# Nanobody variants against a Kiloniella Rap1a domain protein

The target is a Rap1a immunity protein domain-containing protein from Kiloniella.

Target sequence: MKYIMLLIAALTLTACPHQASRQSLQTAYDLSRDSEYSGKEFYDRCSNTQTDTRENQRERDICTWYIANVTSNKDVKQITCHPQWPSARMRHDMVVDYMNKNPDIQHNTARQIIINAMNSRYPCS

Starting nanobody, numbered sequentially along the chain: QVQLQESGGGLVQAGGSLRLSCAASEHLFFINIVGWFRQAPGKEREFVAAITWRDGKTYYADSVKGRFTISRDNAKRTQYLQMSSLKPEDTAVYYCAATFDPDFSPNPDNYDYWGQGTQVTVSS

Computed backbone of the complex, before any changes:
Amino acid sequence: MKYIMLLIAALTLTACPHQASRQSLQTAYDLSRDSEYSGKEFYDRCSNTQTDTRENQRERDICTWYIANVTSNKDVKQITCHPQWPSARMRHDMVVDYMNKNPDIQHNTARQIIINAMNSRYPCS
Amino acid sequence: QVQLQESGGGLVQAGGSLRLSCAASEHLFFINIVGWFRQAPGKEREFVAAITWRDGKTYYADSVKGRFTISRDNAKRTQYLQMSSLKPEDTAVYYCAATFDPDFSPNPDNYDYWGQGTQVTVSS
């Protein structure tokens, strides 16, 4: 009779400083893996500038992080024409401006919106 | 209101050591890269060191390699620059800077958030 003992090492991450911060990081990670992330949800998260609450600031930070993450992906770099991206905040502002000028884009995925916005600003020659 | 706050600057003799700290406000949890820059009077701001959040990779200007060490504190939102074997030419205002960009750059224009700076003075 063979005994196979599966030792599941439960790594407790007790070093995390704040539960709200951990949830925000998990949300951003889940969104980065979601190929179906809706343009409407993306716009609502990215364009919330009316109040300067900590929650609204976190939503804008998730948005900025997502845009920076998408534009740094190898696949996206292969289909865009830029030698060097501007800062992450400038990319965020460019994408929000693009969506404000093209409201029908919200039926596209967040990823497609970002690609379209960057290619509109930095067209291939 | 300050989103990045440096501390730990001061006056030190040549050959001495200092440890700079940079604390970030809570809403900057998504920072991918923290860097340190310095500016001496009459000079342009120059890159000193940076650390990536994801893989902990470190970057150093040639002028500080082997003397300075950048690190992150697991208690968090605090980055450290350990400076050793200090020289008079290390005298400058040191700035903490941060970006959500996952790709490293030594160019200050790629950093979105900046501290107010802390003075480091190295006497002969």

Every structure and verdict here comes from prediction rather than measurement.

Variant 1. The F30H variant is predicted to engage the target far less strongly than the incumbent, the best design so far. In the binder's CDR1, Phe30 lies against the target's helical Ser24, Leu25, Asp61, Ile62 and Trp65. Histidine yields no reliable binding arrangement, probably because its smaller, polar ring suits this largely greasy patch poorly.

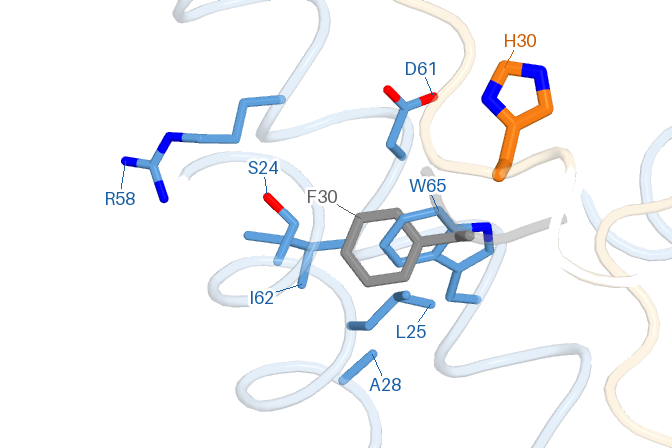
F30H beside target Leu25, Ile62 and Trp65, with the old side chain gray, the new one orange and target residues blue. Dashes in these pictures mark polar contacts in a single prediction; some don't hold up in repeat predictions, and the text doesn't count them.

Variant 2. N110F, modelled against the target, brings a gain in affinity and becomes the incumbent. The binder's Asn110, in CDR3, hydrogen-bonds to Gln84 in a target loop, whereas phenylalanine rests against that residue. Covering more of the loop may be worth more than the hydrogen bond, though contacts also shift elsewhere.

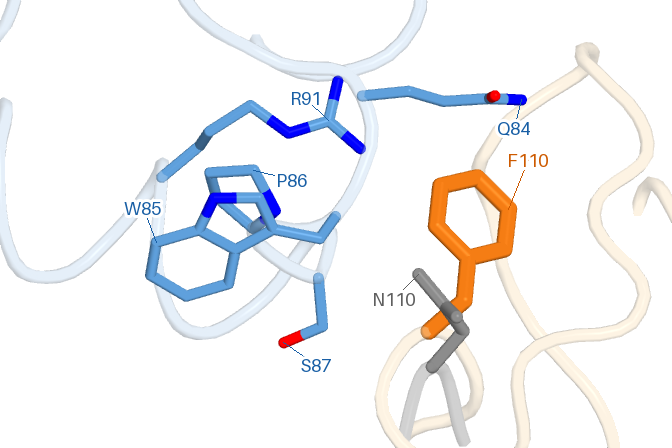
N110F with target Gln84, Trp85 and Pro86.

Variant 3. As for P102A, the binder ends up with much worse predicted binding. Its CDR3 Pro102 sits against the target's helical Ser72, which alanine only grazes. Proline also restricts the backbone, so the swap may cost both contact and loop shape.

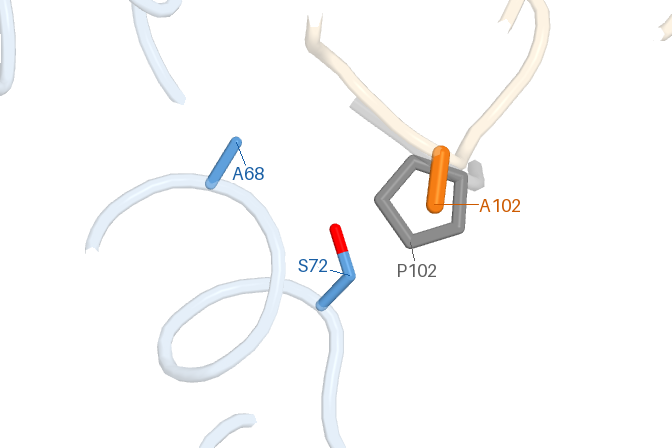
P102A with target Ala68 and Ser72.

Variant 4. The F100Y variant is a keeper, predicted to bind better. The binder's Phe100, in CDR3, touches target Asp61, Thr64 and Trp65. Tyrosine retains these, hydrogen-bonds to Asp61 and also reaches Ala88 and Arg89. Its hydroxyl plausibly anchors the ring by giving the acidic side chain a partner. The incumbent now carries F100Y+N110F.

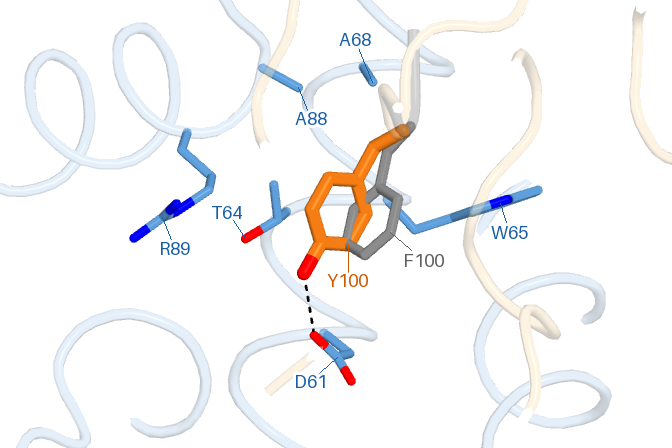
F100Y with target Asp61, Thr64, Trp65, Ala88 and Arg89.

Variant 5. The Y100L variant is expected to engage the target far less strongly than the incumbent. Of the binder tyrosine's partners, leucine keeps only target Thr64, and the bond to Asp61 disappears. New hydrogen bonds from binder Asp101 and Asp103 to target Ser72 apparently cannot replace the ring and its hydroxyl.

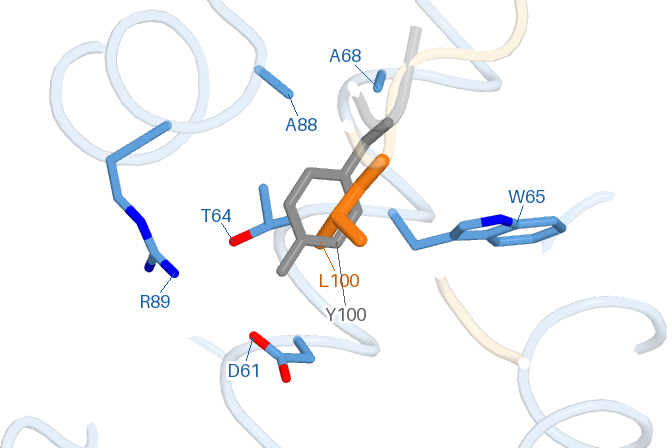
Y100L with target Asp61, Thr64 and Trp65.

Variant 6. Y100Q+S105D shows a large loss in computed affinity, with no dependable placement on the target. The binder's Ser105, in CDR3, only brushes target Gln84, while Tyr100 is deeply involved. Losing the ring is the likelier cause, since glutamine can hydrogen-bond but offers no broad face; the two swaps, however, are not separated.

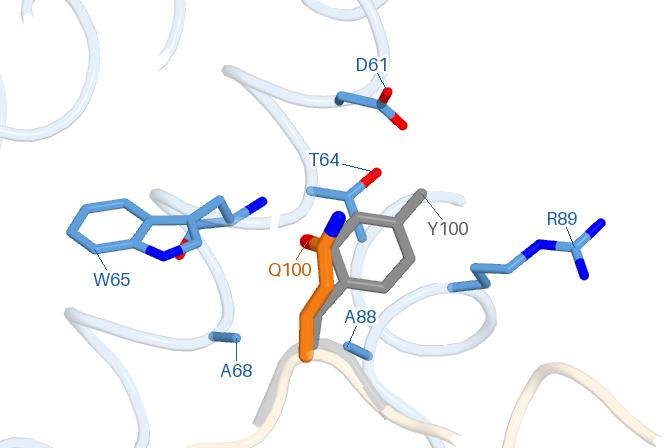
Y100Q laid onto the earlier design's pose, with target Asp61, Trp65 and Arg89.

Variant 7. With Y113L, the binder is predicted to end up binding far worse. Its CDR3 Tyr113 lies against target Arg89, a favorable pairing of aromatic ring and flat, positively charged group. The leucine variant docks differently, with Leu113 against target Gln19, so the change goes well beyond one contact.

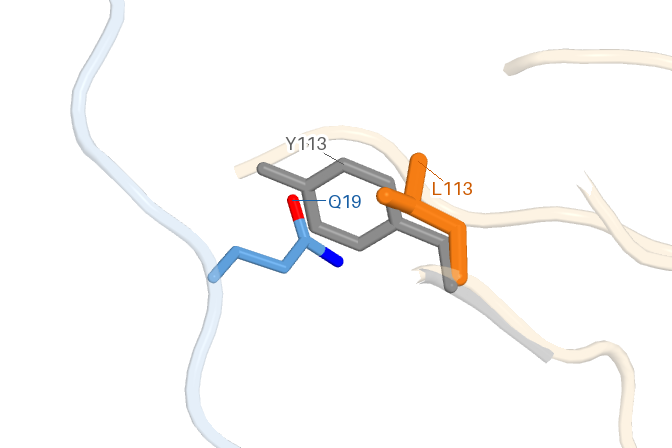
Y113L with target Gln19, the old binder laid onto the new pose.

Variant 8. The F30I variant is dropped, as it is predicted to bind worse. Binder Ile30 keeps target Ile62 and Trp65, adds Ala28 and makes a backbone hydrogen bond to Trp65, but leaves Ser24, Leu25 and Asp61. It fares better than histidine did, suggesting that hydrophobicity matters here and that phenylalanine's shape adds something further.

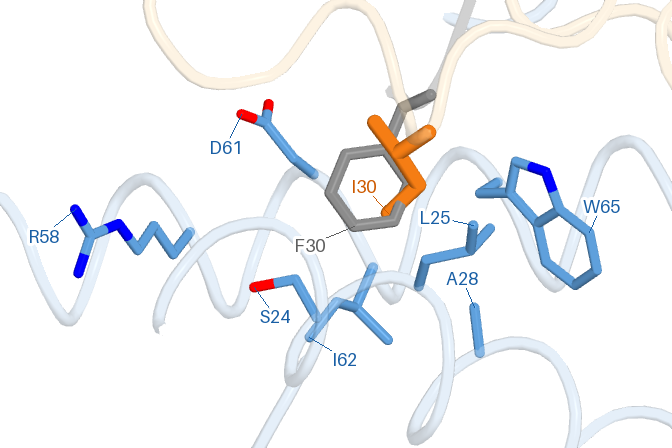
F30I with target Leu25, Ala28, Ile62 and Trp65.

Variant 9. The Y100Q+Y111T variant engages the target far less strongly than the incumbent in the model, and no trustworthy complex emerges. The binder's Tyr111, in CDR3, has only a glancing contact with target Ser87. Y100Q is shared with variant 6, which points toward the lost Tyr100 ring without clearing the second swap.

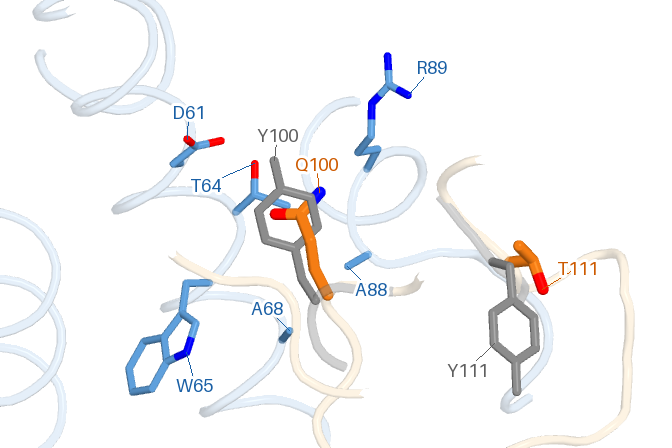
Y100Q+Y111T laid onto the earlier design's pose, with target Asp61, Trp65 and Arg89.

Variant 10. W53L+F110Q brings a predicted gain in affinity, and both swaps join F100Y in the incumbent. Binder position 53, in CDR2, has no consistent target contact with either residue. Phe110 touches target Gln84 and Trp85, while Gln110 keeps only Trp85. Nearby, binder Asn107 now hydrogen-bonds to Gln84, binder Asp109 pairs backbone to backbone with target Ser87, and binder Asp112 leans on Ser87. CDR3 may fit this loop more snugly, but neither swap can be credited alone.

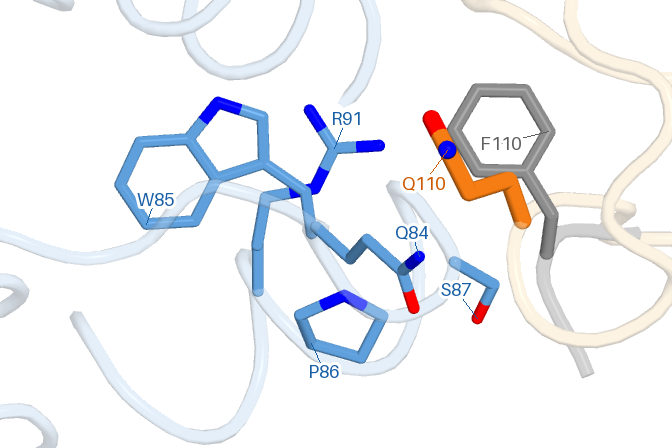
F110Q with target Gln84, Trp85 and Ser87.

Variant 11. As for D112N, predicted binding ends up far worse. The binder's CDR3 Asp112 nestles against target Ser87, Ala88 and Arg89, hydrogen-bonding to the backbone of the latter two. With asparagine the binder docks differently, putting this residue against target Trp65. The side chains are similar in size, so the charged carboxylate, a strong acceptor for backbone NH groups, probably matters.

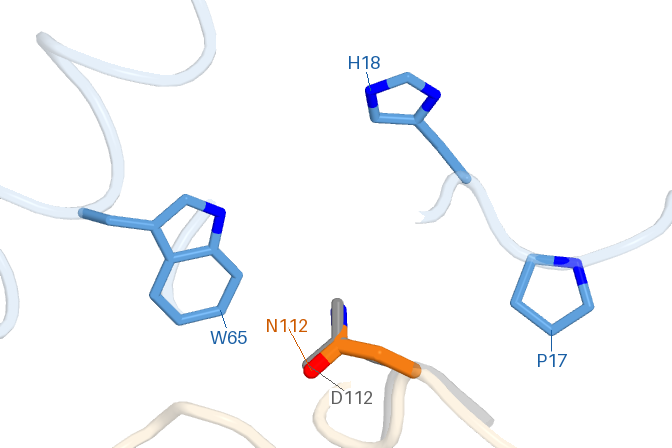
D112N with target Pro17, His18 and Trp65, the old binder laid onto the new pose.

Variant 12. The F29R+Y100F variant is dropped, with far worse predicted binding. The binder's CDR1 Phe29 rests on target His18, Ser21 and Arg22; arginine instead sits near target Arg58, where like charges should repel. Binder Phe100 loses the hydrogen bond to target Asp61 and touches only Asp61 and Thr64. Either swap could contribute.

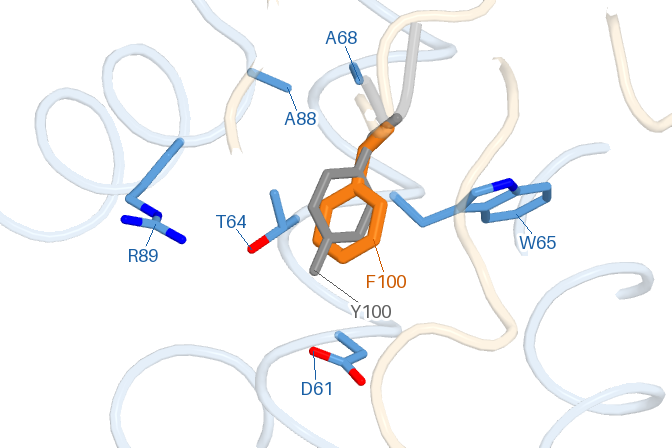
Y100F with target Asp61, Thr64 and Trp65.

Variant 13. The Y113G variant is predicted to engage the target less strongly than the incumbent. Glycine has no side chain to replace the binder ring against target Arg89, and makes no lasting contact. The loss is milder than with leucine in an earlier background, a difference that the missing Arg89 contact cannot explain.

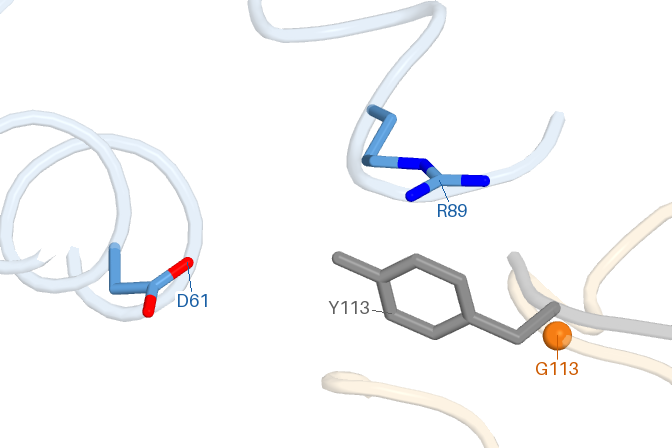
Y113G with target Asp61 and Arg89.

Variant 14. F30I, tried on the present incumbent, shows a loss in computed affinity. This time binder Ile30 keeps all of phenylalanine's partners, but the neighboring Phe29 loses target His18 and Arg22. Phe29 also lost Arg22 in variant 8, so the ring at 30 may help position its neighbor. Touching the same residues need not mean fitting equally well.

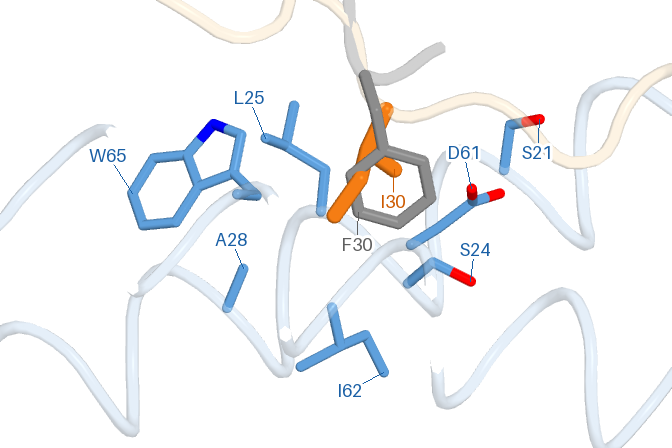
F30I with target Ser24, Leu25, Asp61, Ile62 and Trp65.

Variant 15. With P102I+Y113F, the binder is expected to end up binding worse. Its Ile102 touches target Asn69 in place of proline's partner Ser72, while its Phe113 still lies against target Arg89. That retained contact and the earlier P102A result make the proline swap the stronger suspect, though the missing hydroxyl is not tested alone.

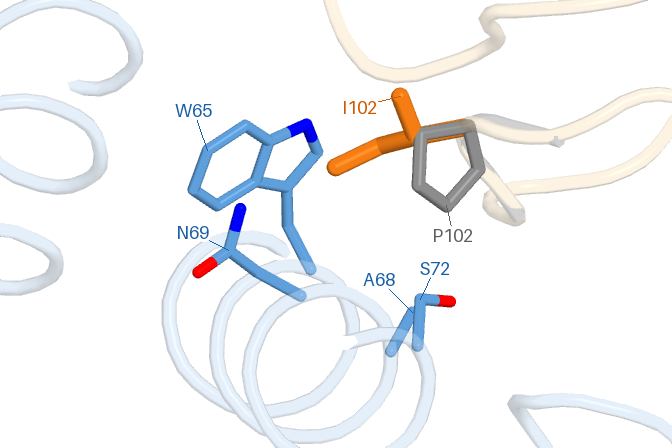
P102I with target Asn69 and Ser72.

Variant 16. The Y100L variant is dropped again, predicted to bind far worse. Binder Leu100 now touches target Asp61, Thr64 and Trp65, yet cannot hydrogen-bond to Asp61 and misses Ala88 and Arg89. With a large loss in two backgrounds, hydrophobic bulk alone appears insufficient here.

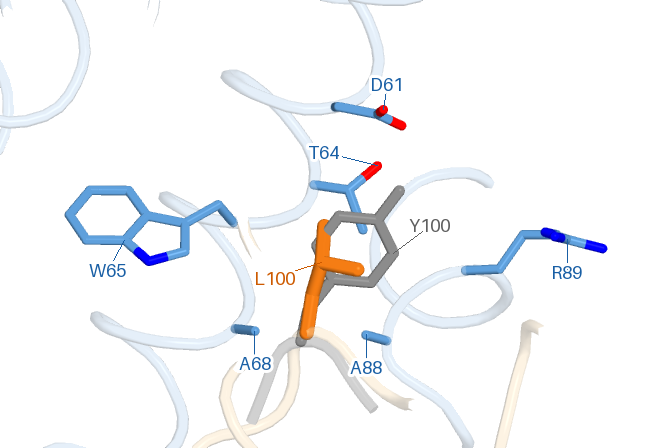
Y100L with target Asp61, Thr64, Trp65, Ala88 and Arg89.

Variant 17. The D101Y variant is modelled as engaging the target far less strongly than the incumbent. The binder's CDR3 Asp101 forms a salt bridge with target Arg91. Tyrosine lies against Arg91 and Ser72 but offers no opposite charge, and binder Asn107 loses its bond to target Gln84. This arginine seems to need an acidic partner.

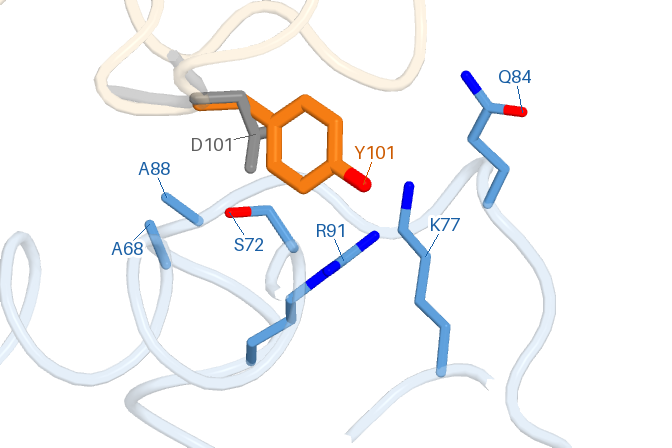
D101Y with target Ser72, Gln84 and Arg91.

Variant 18. L53V+Y100F shows a large loss in predicted affinity. Binder position 53 still has no regular contact, while binder Phe100 gives up the hydrogen bond to target Asp61 and the contacts with Ala88 and Arg89. This reverses the changes seen in variant 4, making the missing hydroxyl the likely cause, although an indirect effect of L53V remains possible.

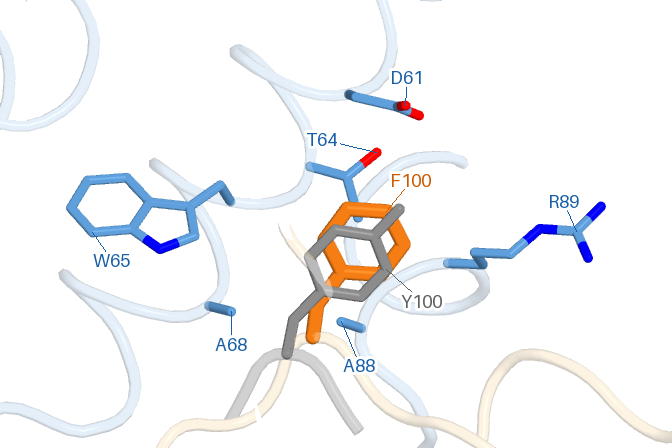
Y100F with target Asp61, Thr64, Trp65, Ala88 and Arg89.

The best design overall is variant 10, which carries W53L+F100Y+N110Q relative to the start. It is predicted to bind far better than the starting nanobody, with a confidently modelled interface.

Final sequence: QVQLQESGGGLVQAGGSLRLSCAASEHLFFINIVGWFRQAPGKEREFVAAITLRDGKTYYADSVKGRFTISRDNAKRTQYLQMSSLKPEDTAVYYCAATYDPDFSPNPDQYDYWGQGTQVTVSS

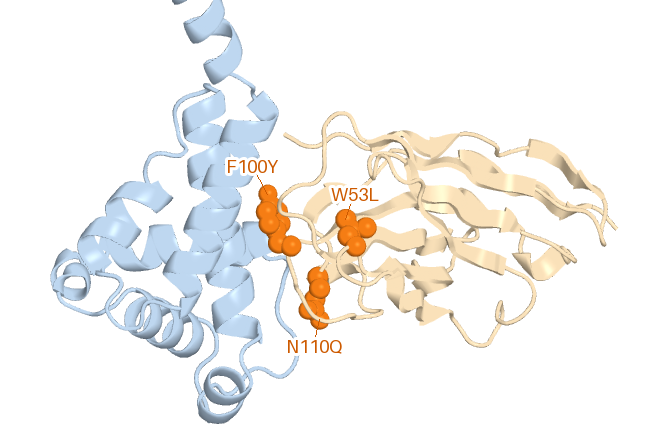
The whole final complex, with the target pale blue, the binder pale orange and side chains that differ from the start as orange spheres.

The predictions favor a binder that sets aromatic rings against the target's helices. Tyrosine is preferred at binder position 100, where it hydrogen-bonds to target Asp61 and spans from Thr64 and Trp65 to Ala88 and Arg89. Phenylalanine is preferred at binder position 30, against target Leu25, Ile62 and Trp65. Binder Tyr113 is best kept against target Arg89, and binder Pro102 against target Ser72.

They also favor two binder aspartates: Asp101 for the salt bridge to target Arg91, and Asp112 for the target backbone at Ala88 and Arg89. Binder position 110 is more tolerant, with phenylalanine and glutamine each appearing in an improved design, and position 53 has no evident direct role.

The swaps to avoid, on these predictions, are those that remove the acids, replace the proline, strip the Tyr100 hydroxyl, or trade the rings for aliphatic or small polar side chains. A positive charge at binder position 29, near target Arg58, also looks unfavorable, though it appears only alongside another swap.